# Redesigning a minibinder for FliS

The target is the flagellar secretion chaperone FliS from Phycisphaerae.

Target sequence: MNAHGSQEYLRNAVMTASPERLQLMLFDGAIRFATRGREAVVADDLEGAFNALDRAQRITLQLAAGMNREVNPDLVDQMAALYNFVYSRLVDGCVRRQIEPIDEALRVLRHLRETWILLMDKIAEHRASNSLEASAPRPSLSIEG

Starting binder: MKSLKEIVKSMSKEEAEKFLEAMSENPEKMIELLIEEIKEALKDPEYREELVKILRKVPGPQRAVLEKHLPEIFKE

The two are predicted to dock like this:
Amino acid sequence: MNAHGSQEYLRNAVMTASPERLQLMLFDGAIRFATRGREAVVADDLEGAFNALDRAQRITLQLAAGMNREVNPDLVDQMAALYNFVYSRLVDGCVRRQIEPIDEALRVLRHLRETWILLMDKIAEHRASNSLEASAPRPSLSIEG
Amino acid sequence: MKSLKEIVKSMSKEEAEKFLEAMSENPEKMIELLIEEIKEALKDPEYREELVKILRKVPGPQRAVLEKHLPEIFKE
């Protein structure tokens, strides 16, 4: 039996078009490109490192730009600080050709992803208890592993 | 100061829905933000054929956004 990693995840996220799944897709994209950038730095592939880390930086900026502070300013401010940290460390890792800043950014991105999954589980449990099956085995959400 | 995970764990369902709203745009806008990532994924020959099939099946307003930005994958 083969796993359906990132391809199945992308299919499900786009087909449902739910905001929480699209957001998770952006987190996974940032992690994927930051990981590729890290690997390119290790391999001394300067063009590959720049291209991959630039993509991760752009996703991070897009995540920050998509927030609505008026809905919950305290949480948005906290999230913005985390996104700014991620962005700054990705820039430093790219400019200095160092994996340590990239690993710091990845640690925060994975923390954000885990937090988002907790949020999705809380929302899904509420919605499922209203009218839907709550106990079906969940599809794999792991893309990098 | 509470960590973000602790804040989310302690949220009511209503607070969690508001957090989701604060962090995310509407689905049409989210698709617009993902257009560049979808374009990059379409360049990967391993994923392109399956991704095109998926994109052609997207319904509703999200499809309209995809057709606007990626018209070539919706041509006959």

Every structure here is computed rather than measured, and the effect of each replacement is inferred from how a prediction rates the interface.

## Step 1: L4V, E21H, E36R, I54M

We begin with L4, which rests on the target's M79 and T115. E21 meets its V71, I54 its R11, and E36 grazes its R55 and R58.

The predicted effect is negative. No reliable pose emerges, so we cannot trace the cause.

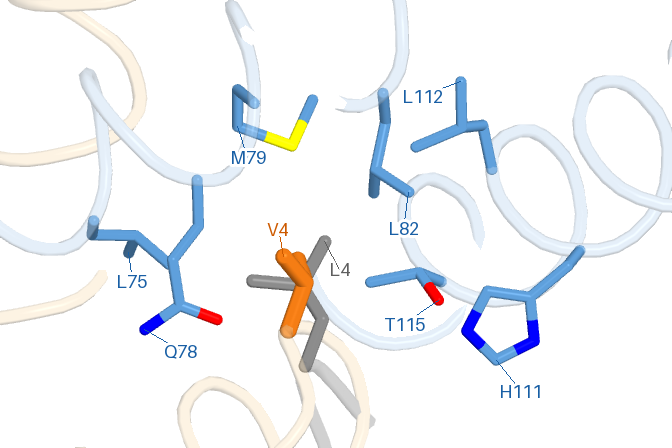
L4V near target M79 and T115, with the old side chain gray, the new one orange and target residues blue. Each close-up shows one of several predicted models, with close polar atoms joined by dashes; a bond that most other predictions lack is treated as absent in the text.

## Step 2: A16L, P27V, E36D, L55F

Here A16 lies against the target's K122 and P27 against its P19. E36 and L55 make only glancing contact.

The calculation disfavors this set. Again the binder cannot be placed confidently, leaving no contacts to interpret.

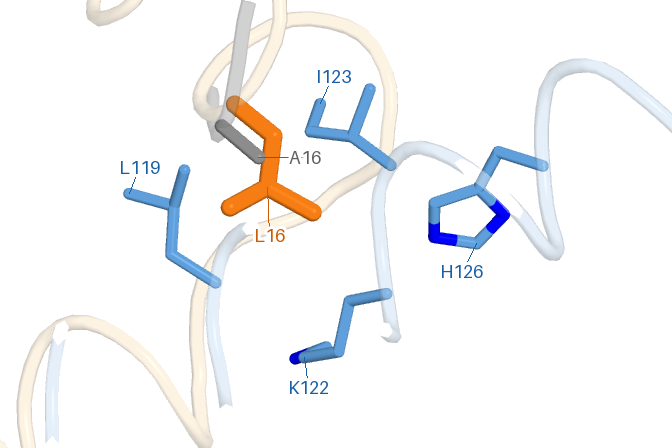
A16L near target L119, K122 and I123.

## Step 3: E17D, P27L, E40Q

E17 touches the target's I123 and forms a salt bridge with its R127. P27 sits on target P19, and E40 brushes target R55.

We get a poorer predicted binder, with an uncertain pose. Perhaps the shorter aspartate reaches the arginine less easily. We keep the starting sequence.

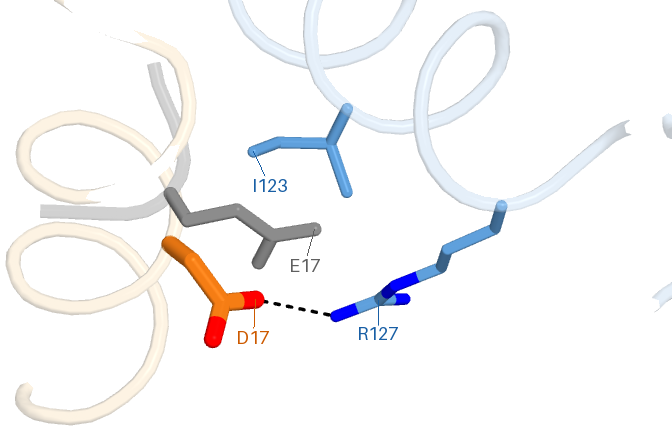
E17D beside target I123 and R127.

## Step 4: E25L, M30Q, I73V

E25 contacts the target's G66, and M30 its L22 and Q23. I73 has no lasting contact.

The calculation favors this set, and it becomes the working design. L25 packs against target Q62, L63 and G66, while Q30 hydrogen-bonds to target Q23 and the backbone of P19. Burying leucine rather than a charge may help, as may satisfying those polar groups.

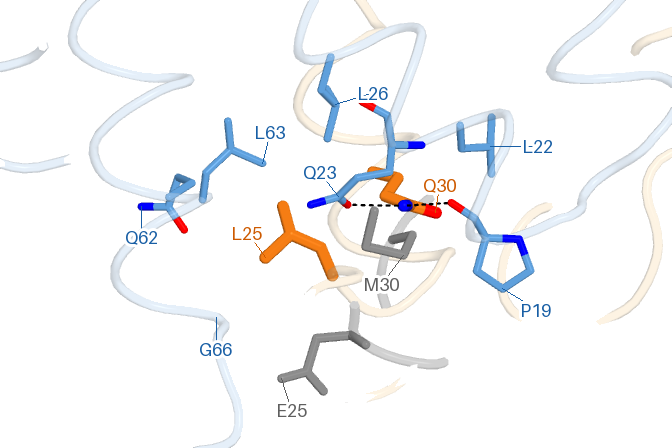
M30Q and E25L among target P19, Q23, Q62 and G66.

## Step 5: A16V, F19I, L25N

A16 now touches the target's K122 and I123, F19 its L75, M79 and L119, and L25 the patch around its G66.

The predicted effect is negative. The pose shifts: V16 adds target L119, but I19 keeps only L75 and N25 hardly engages. Lost nonpolar packing is a plausible cause.

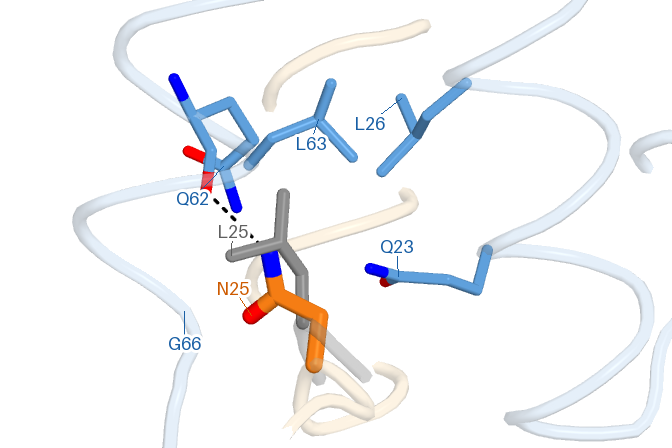
L25N near target Q62, L63 and G66.

## Step 6: S24P, Y47N, I54A

S24 skims the surface around the target's G66. Y47 leans on its Q7, and I54 on its R11, V14 and M15.

This is a better predicted binder, so we carry all three forward. P24 settles on target G66 and M67, and may stiffen the binder's loop. The smaller N47 and A54 still reach target Q7, and R11 and M15, respectively.

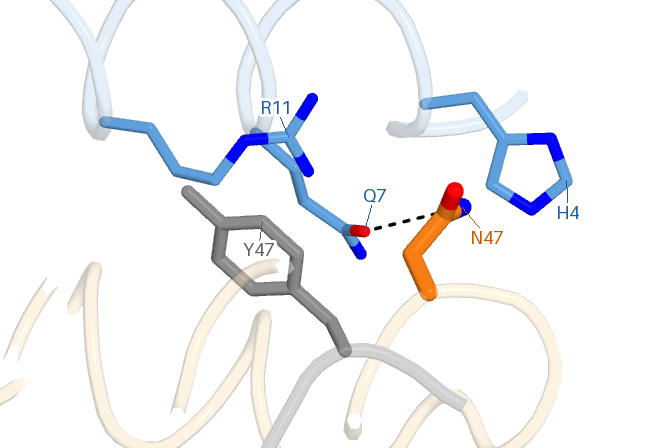
Y47N near target H4, Q7 and R11.

## Step 7: F19L, P24W, A41N, N47S

F19 covers a patch including the target's L75, V76 and L119. P24 holds its G66 and M67, N47 touches its Q7, and A41 is free.

The calculation strongly disfavors the combination. L19 covers less, and W24 moves to target P19, E20, Q23 and W116. Tryptophan may distort the loop, though we cannot separate the replacements.

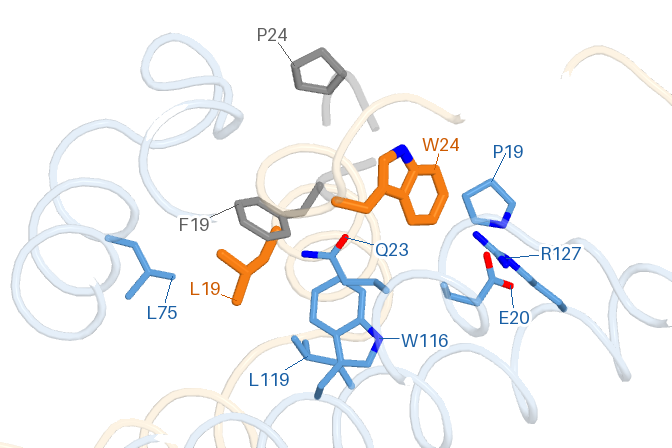
F19L and P24W among target P19, L75, W116 and L119.

## Step 8: L4S, E14T, I31Y, E37Y

L4 nestles among the target's Q78, M79, L82 and T115. E14 grazes its H126, I31 touches its L22, and E37 pairs with its R32.

The predicted effect is strongly negative. In a shifted pose, S4 hydrogen-bonds to target H111 and T115, Y31 to the backbone of V14, and Y37 to R32. These bonds apparently cannot repay the lost hydrophobic anchor and salt bridge.

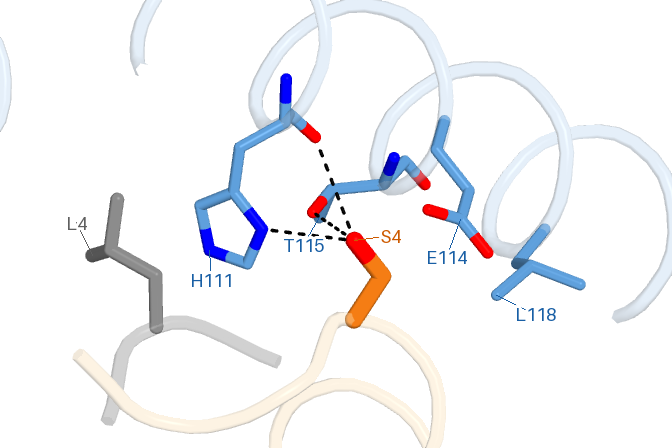
L4S near target H111 and T115, with the old binder laid onto the new pose.

## Step 9: E14Y, E15A, D44G

These positions are peripheral: E14 brushes the target's H126, E15 its V71, and D44 makes no stable contact.

The prediction is essentially unchanged, and the working design stays. Y14 gains packing on target H126, perhaps offset by small losses elsewhere.

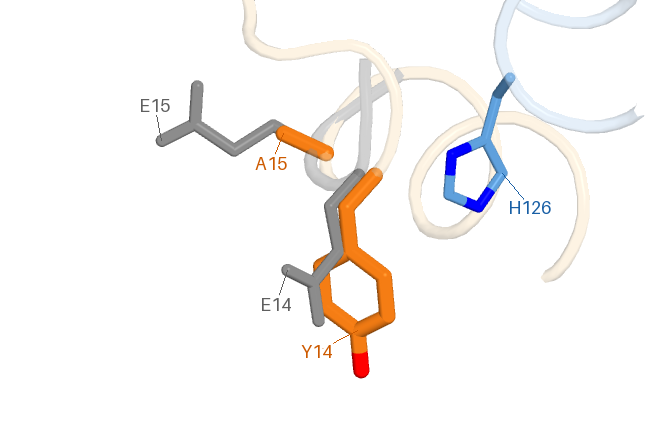
E14Y and E15A, with target H126.

## Step 10: E17L, L25E, Q30K

E17 pairs with the target's R127, and L25 now lies on its P19 and W116. Q30 hydrogen-bonds to its Q23 and P19 backbone.

We get a much poorer predicted binder. L17 loses the salt bridge, E25 loses target W116, and K30 loses the backbone bond. Each could contribute.

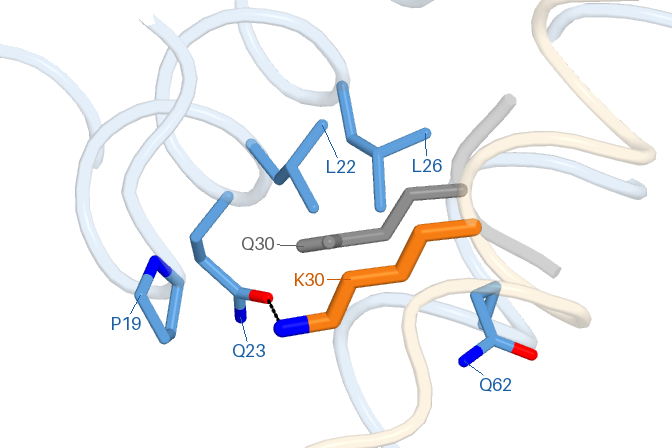
Q30K among target P19, L22, Q23 and L26.

## Step 11: E17L, P27E, A41G

We return to E17, partner of the target's R127, and P27, on its P19. A41 has no partner.

This set is disfavored by the calculation. L17 packs on target I123, and E27 on P19 and L22. Leucine cannot pair with arginine, which may explain the decline, although removing proline could also matter.

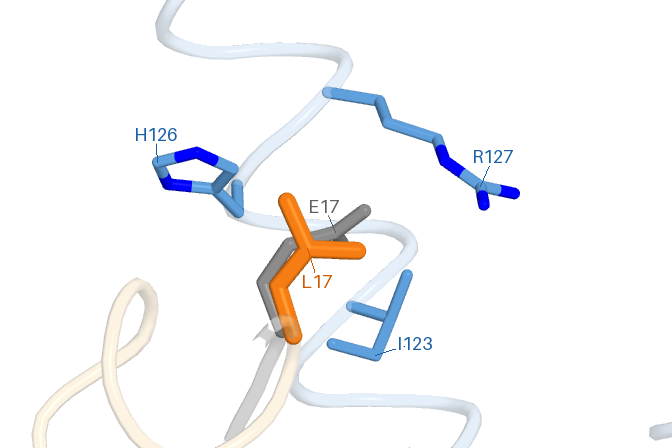
E17L beside target I123, H126 and R127.

## Step 12: A22L, L33N, E37N

A22's backbone bonds to the target's N68. L33 lies against its L26, I59 and Q62, and E37 pairs with its R32.

The predicted effect is sharply negative. L22 keeps the backbone bond, N33 retains only target Q62, and N37 gives up the salt bridge. That lost charge pair is a likely contributor.

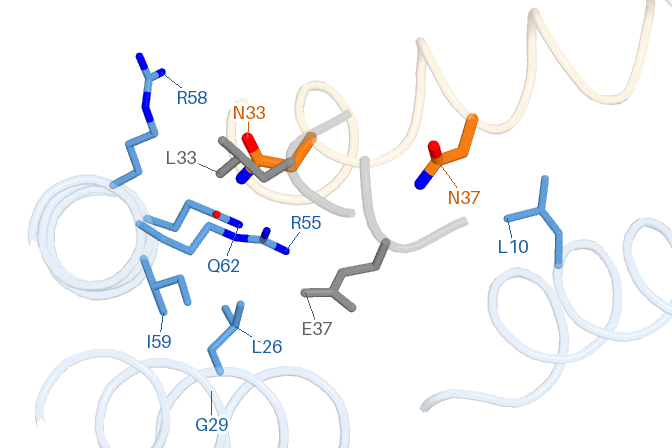
L33N and E37N near target L10, L26, I59 and Q62.

## Step 13: I7L, P24S, E32R

I7 contacts the target's L75 and Q78, and P24 its G66 and M67. E32 just reaches its R55.

The result is a poorer predicted binder. The pose moves, L7 and R32 disengage, and S24 trades its packing for a backbone bond to target N68. This fits the idea that proline steadies the loop.

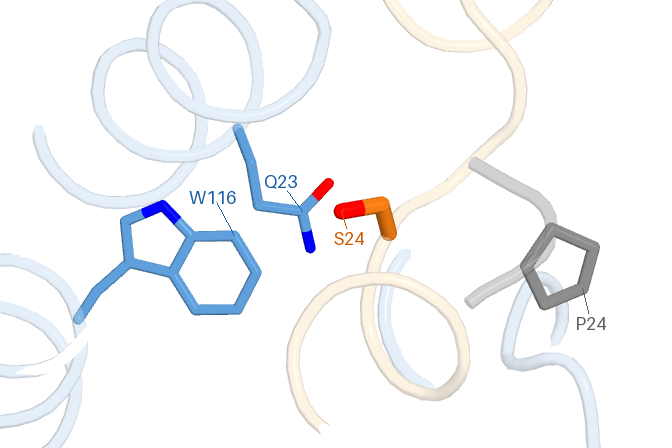
P24S near target Q23 and W116, with the old binder laid onto the new pose.

## Step 14: A16L, N47E, K57L

A16 fits against the target's K122 and I123, N47 against its Q7, and K57 along its M15.

The calculation disfavors these replacements. E47 keeps its contact, but L16 loses target I123 and L57 scarcely reaches M15. Every set enlarging A16 has fared worse, suggesting limited room.

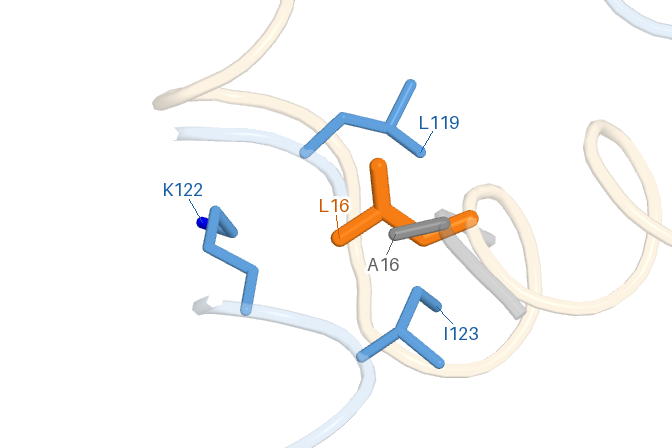
A16L against target L119, K122 and I123.

## Step 15: K5L, K13Q, L25R, E37R

K5 touches the target's H111 and L118, and L25 its P19 and W116. K13 and E37 form salt bridges with its E125 and R32, respectively.

Here the predicted binder is far poorer. L5 packs more widely, but both salt bridges disappear and R25 loses target W116. R37 finds target D28 yet sits close to R32, where like charges probably repel.

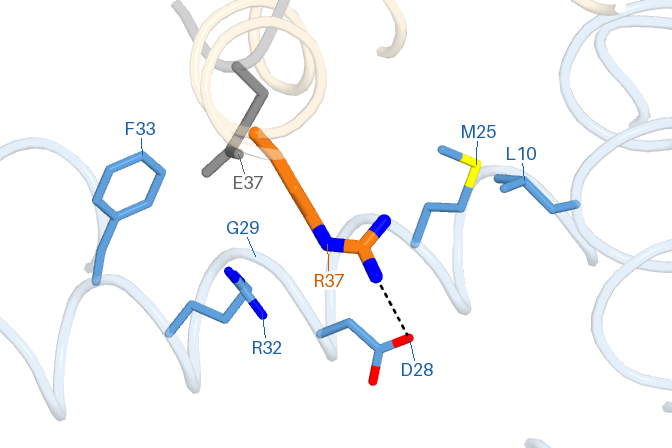
E37R near target D28, R32 and F33.

## Step 16: I7K, E21A, L33A, Q62R

I7 rests on the target's L75 and Q78, and L33 on its L26, I59 and Q62. E21 is free, and the binder's own Q62 brushes target A17.

The predicted effect is positive, giving us a new working design. K7 hydrogen-bonds to target Q78, and R62 to the backbone of target A17; these long donors may account for the gain. A33 keeps only target Q62, so bulk there seems dispensable.

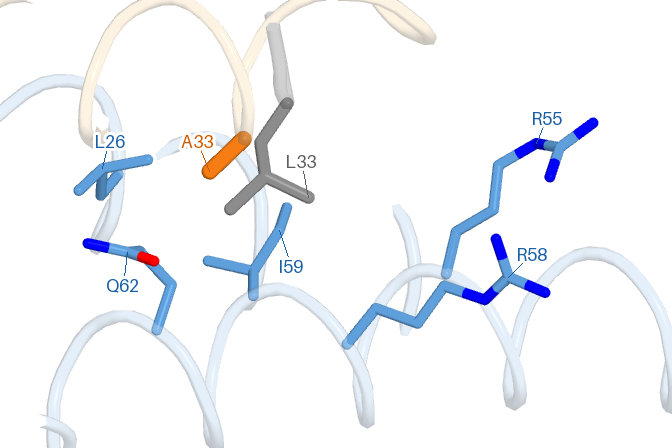
L33A near target L26, I59 and Q62.

## Step 17: F19L, K43E, V58A

F19 now packs on the target's L75, M79 and L119, and V58 on its V14 and M15. K43 makes no persistent contact.

The calculation favors this set, and we adopt it. L19 retains only target L119 and A58 only V14, while E43 stays unengaged, so their contacts do not explain the gain. F19L also appeared in the strongly disfavored step 7: an outcome belongs to the whole combination.

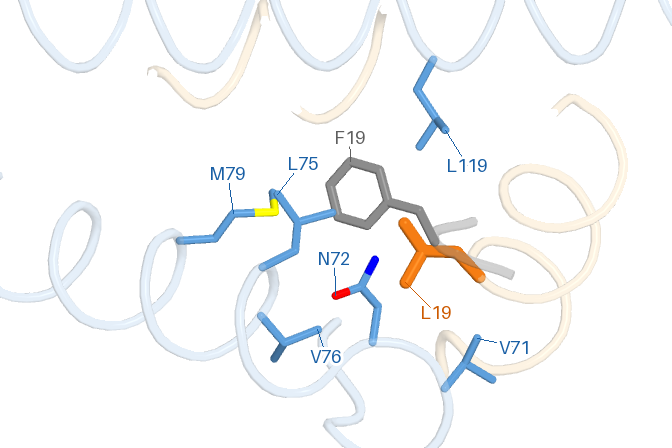
F19L near target L75, M79 and L119.

## Step 18: M11V, L34F, P59L

M11's backbone bonds to the target's K122. L34 sits on its M25 and L26, and P59 skims its V14 and M15.

The predicted effect is strongly negative. V11 keeps the bond, F34 adds target Y9 and A13, and L59 loses contact. The ring may crowd its site, or the binder's loop may need proline.

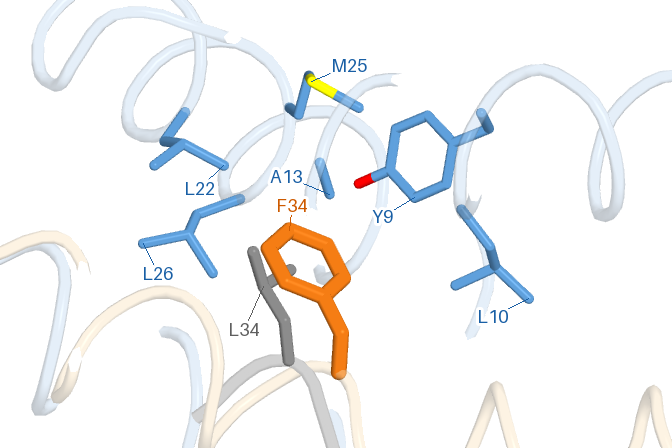
L34F among target Y9, A13, M25 and L26.

## What FliS wants from a binder

The best design comes from step 17, a far better predicted binder than the start, with a confidently modelled interface.

Final binder: MKSLKEKVKSMSKEEAEKLLAAMPLNPEKQIEALIEEIKEALEDPENREELVKALRKAPGPRRAVLEKHLPEVFKE

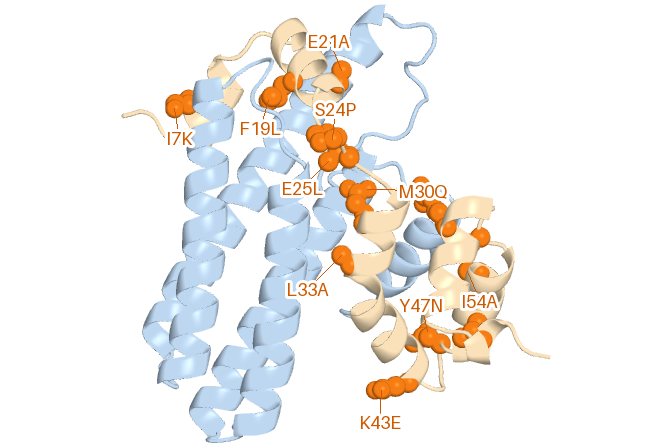
The final complex, with the target pale blue, the binder pale orange and side chains that differ from the start as orange spheres.

Because replacements came in groups, these preferences are inferences. The predictions favor nonpolar side chains at the core: L4 by the target's M79, V8 and L19 on its L119, L20 and L25 on its W116, and L34 on its M25 and L26. They favor a small residue at binder position 16 and prolines at 24 and 27.

They also favor well-placed polar groups: Q30 for the target's Q23 and P19 backbone, K7 for its D74 and Q78, and R62 for its A13 and A17 backbone. Glutamates suit its arginines, with E17 facing R127, and E36, E37 and E40 facing the cluster of R32, R36 and R55.

The predictions disfavor designs that give up glutamate at binder position 17 or 37, put polar side chains at 4 or 25, or add bulk at 16, 24 or 34. Extra contact alone is a poor guide, since alanines at 33, 54 and 58 all arrived in favored steps.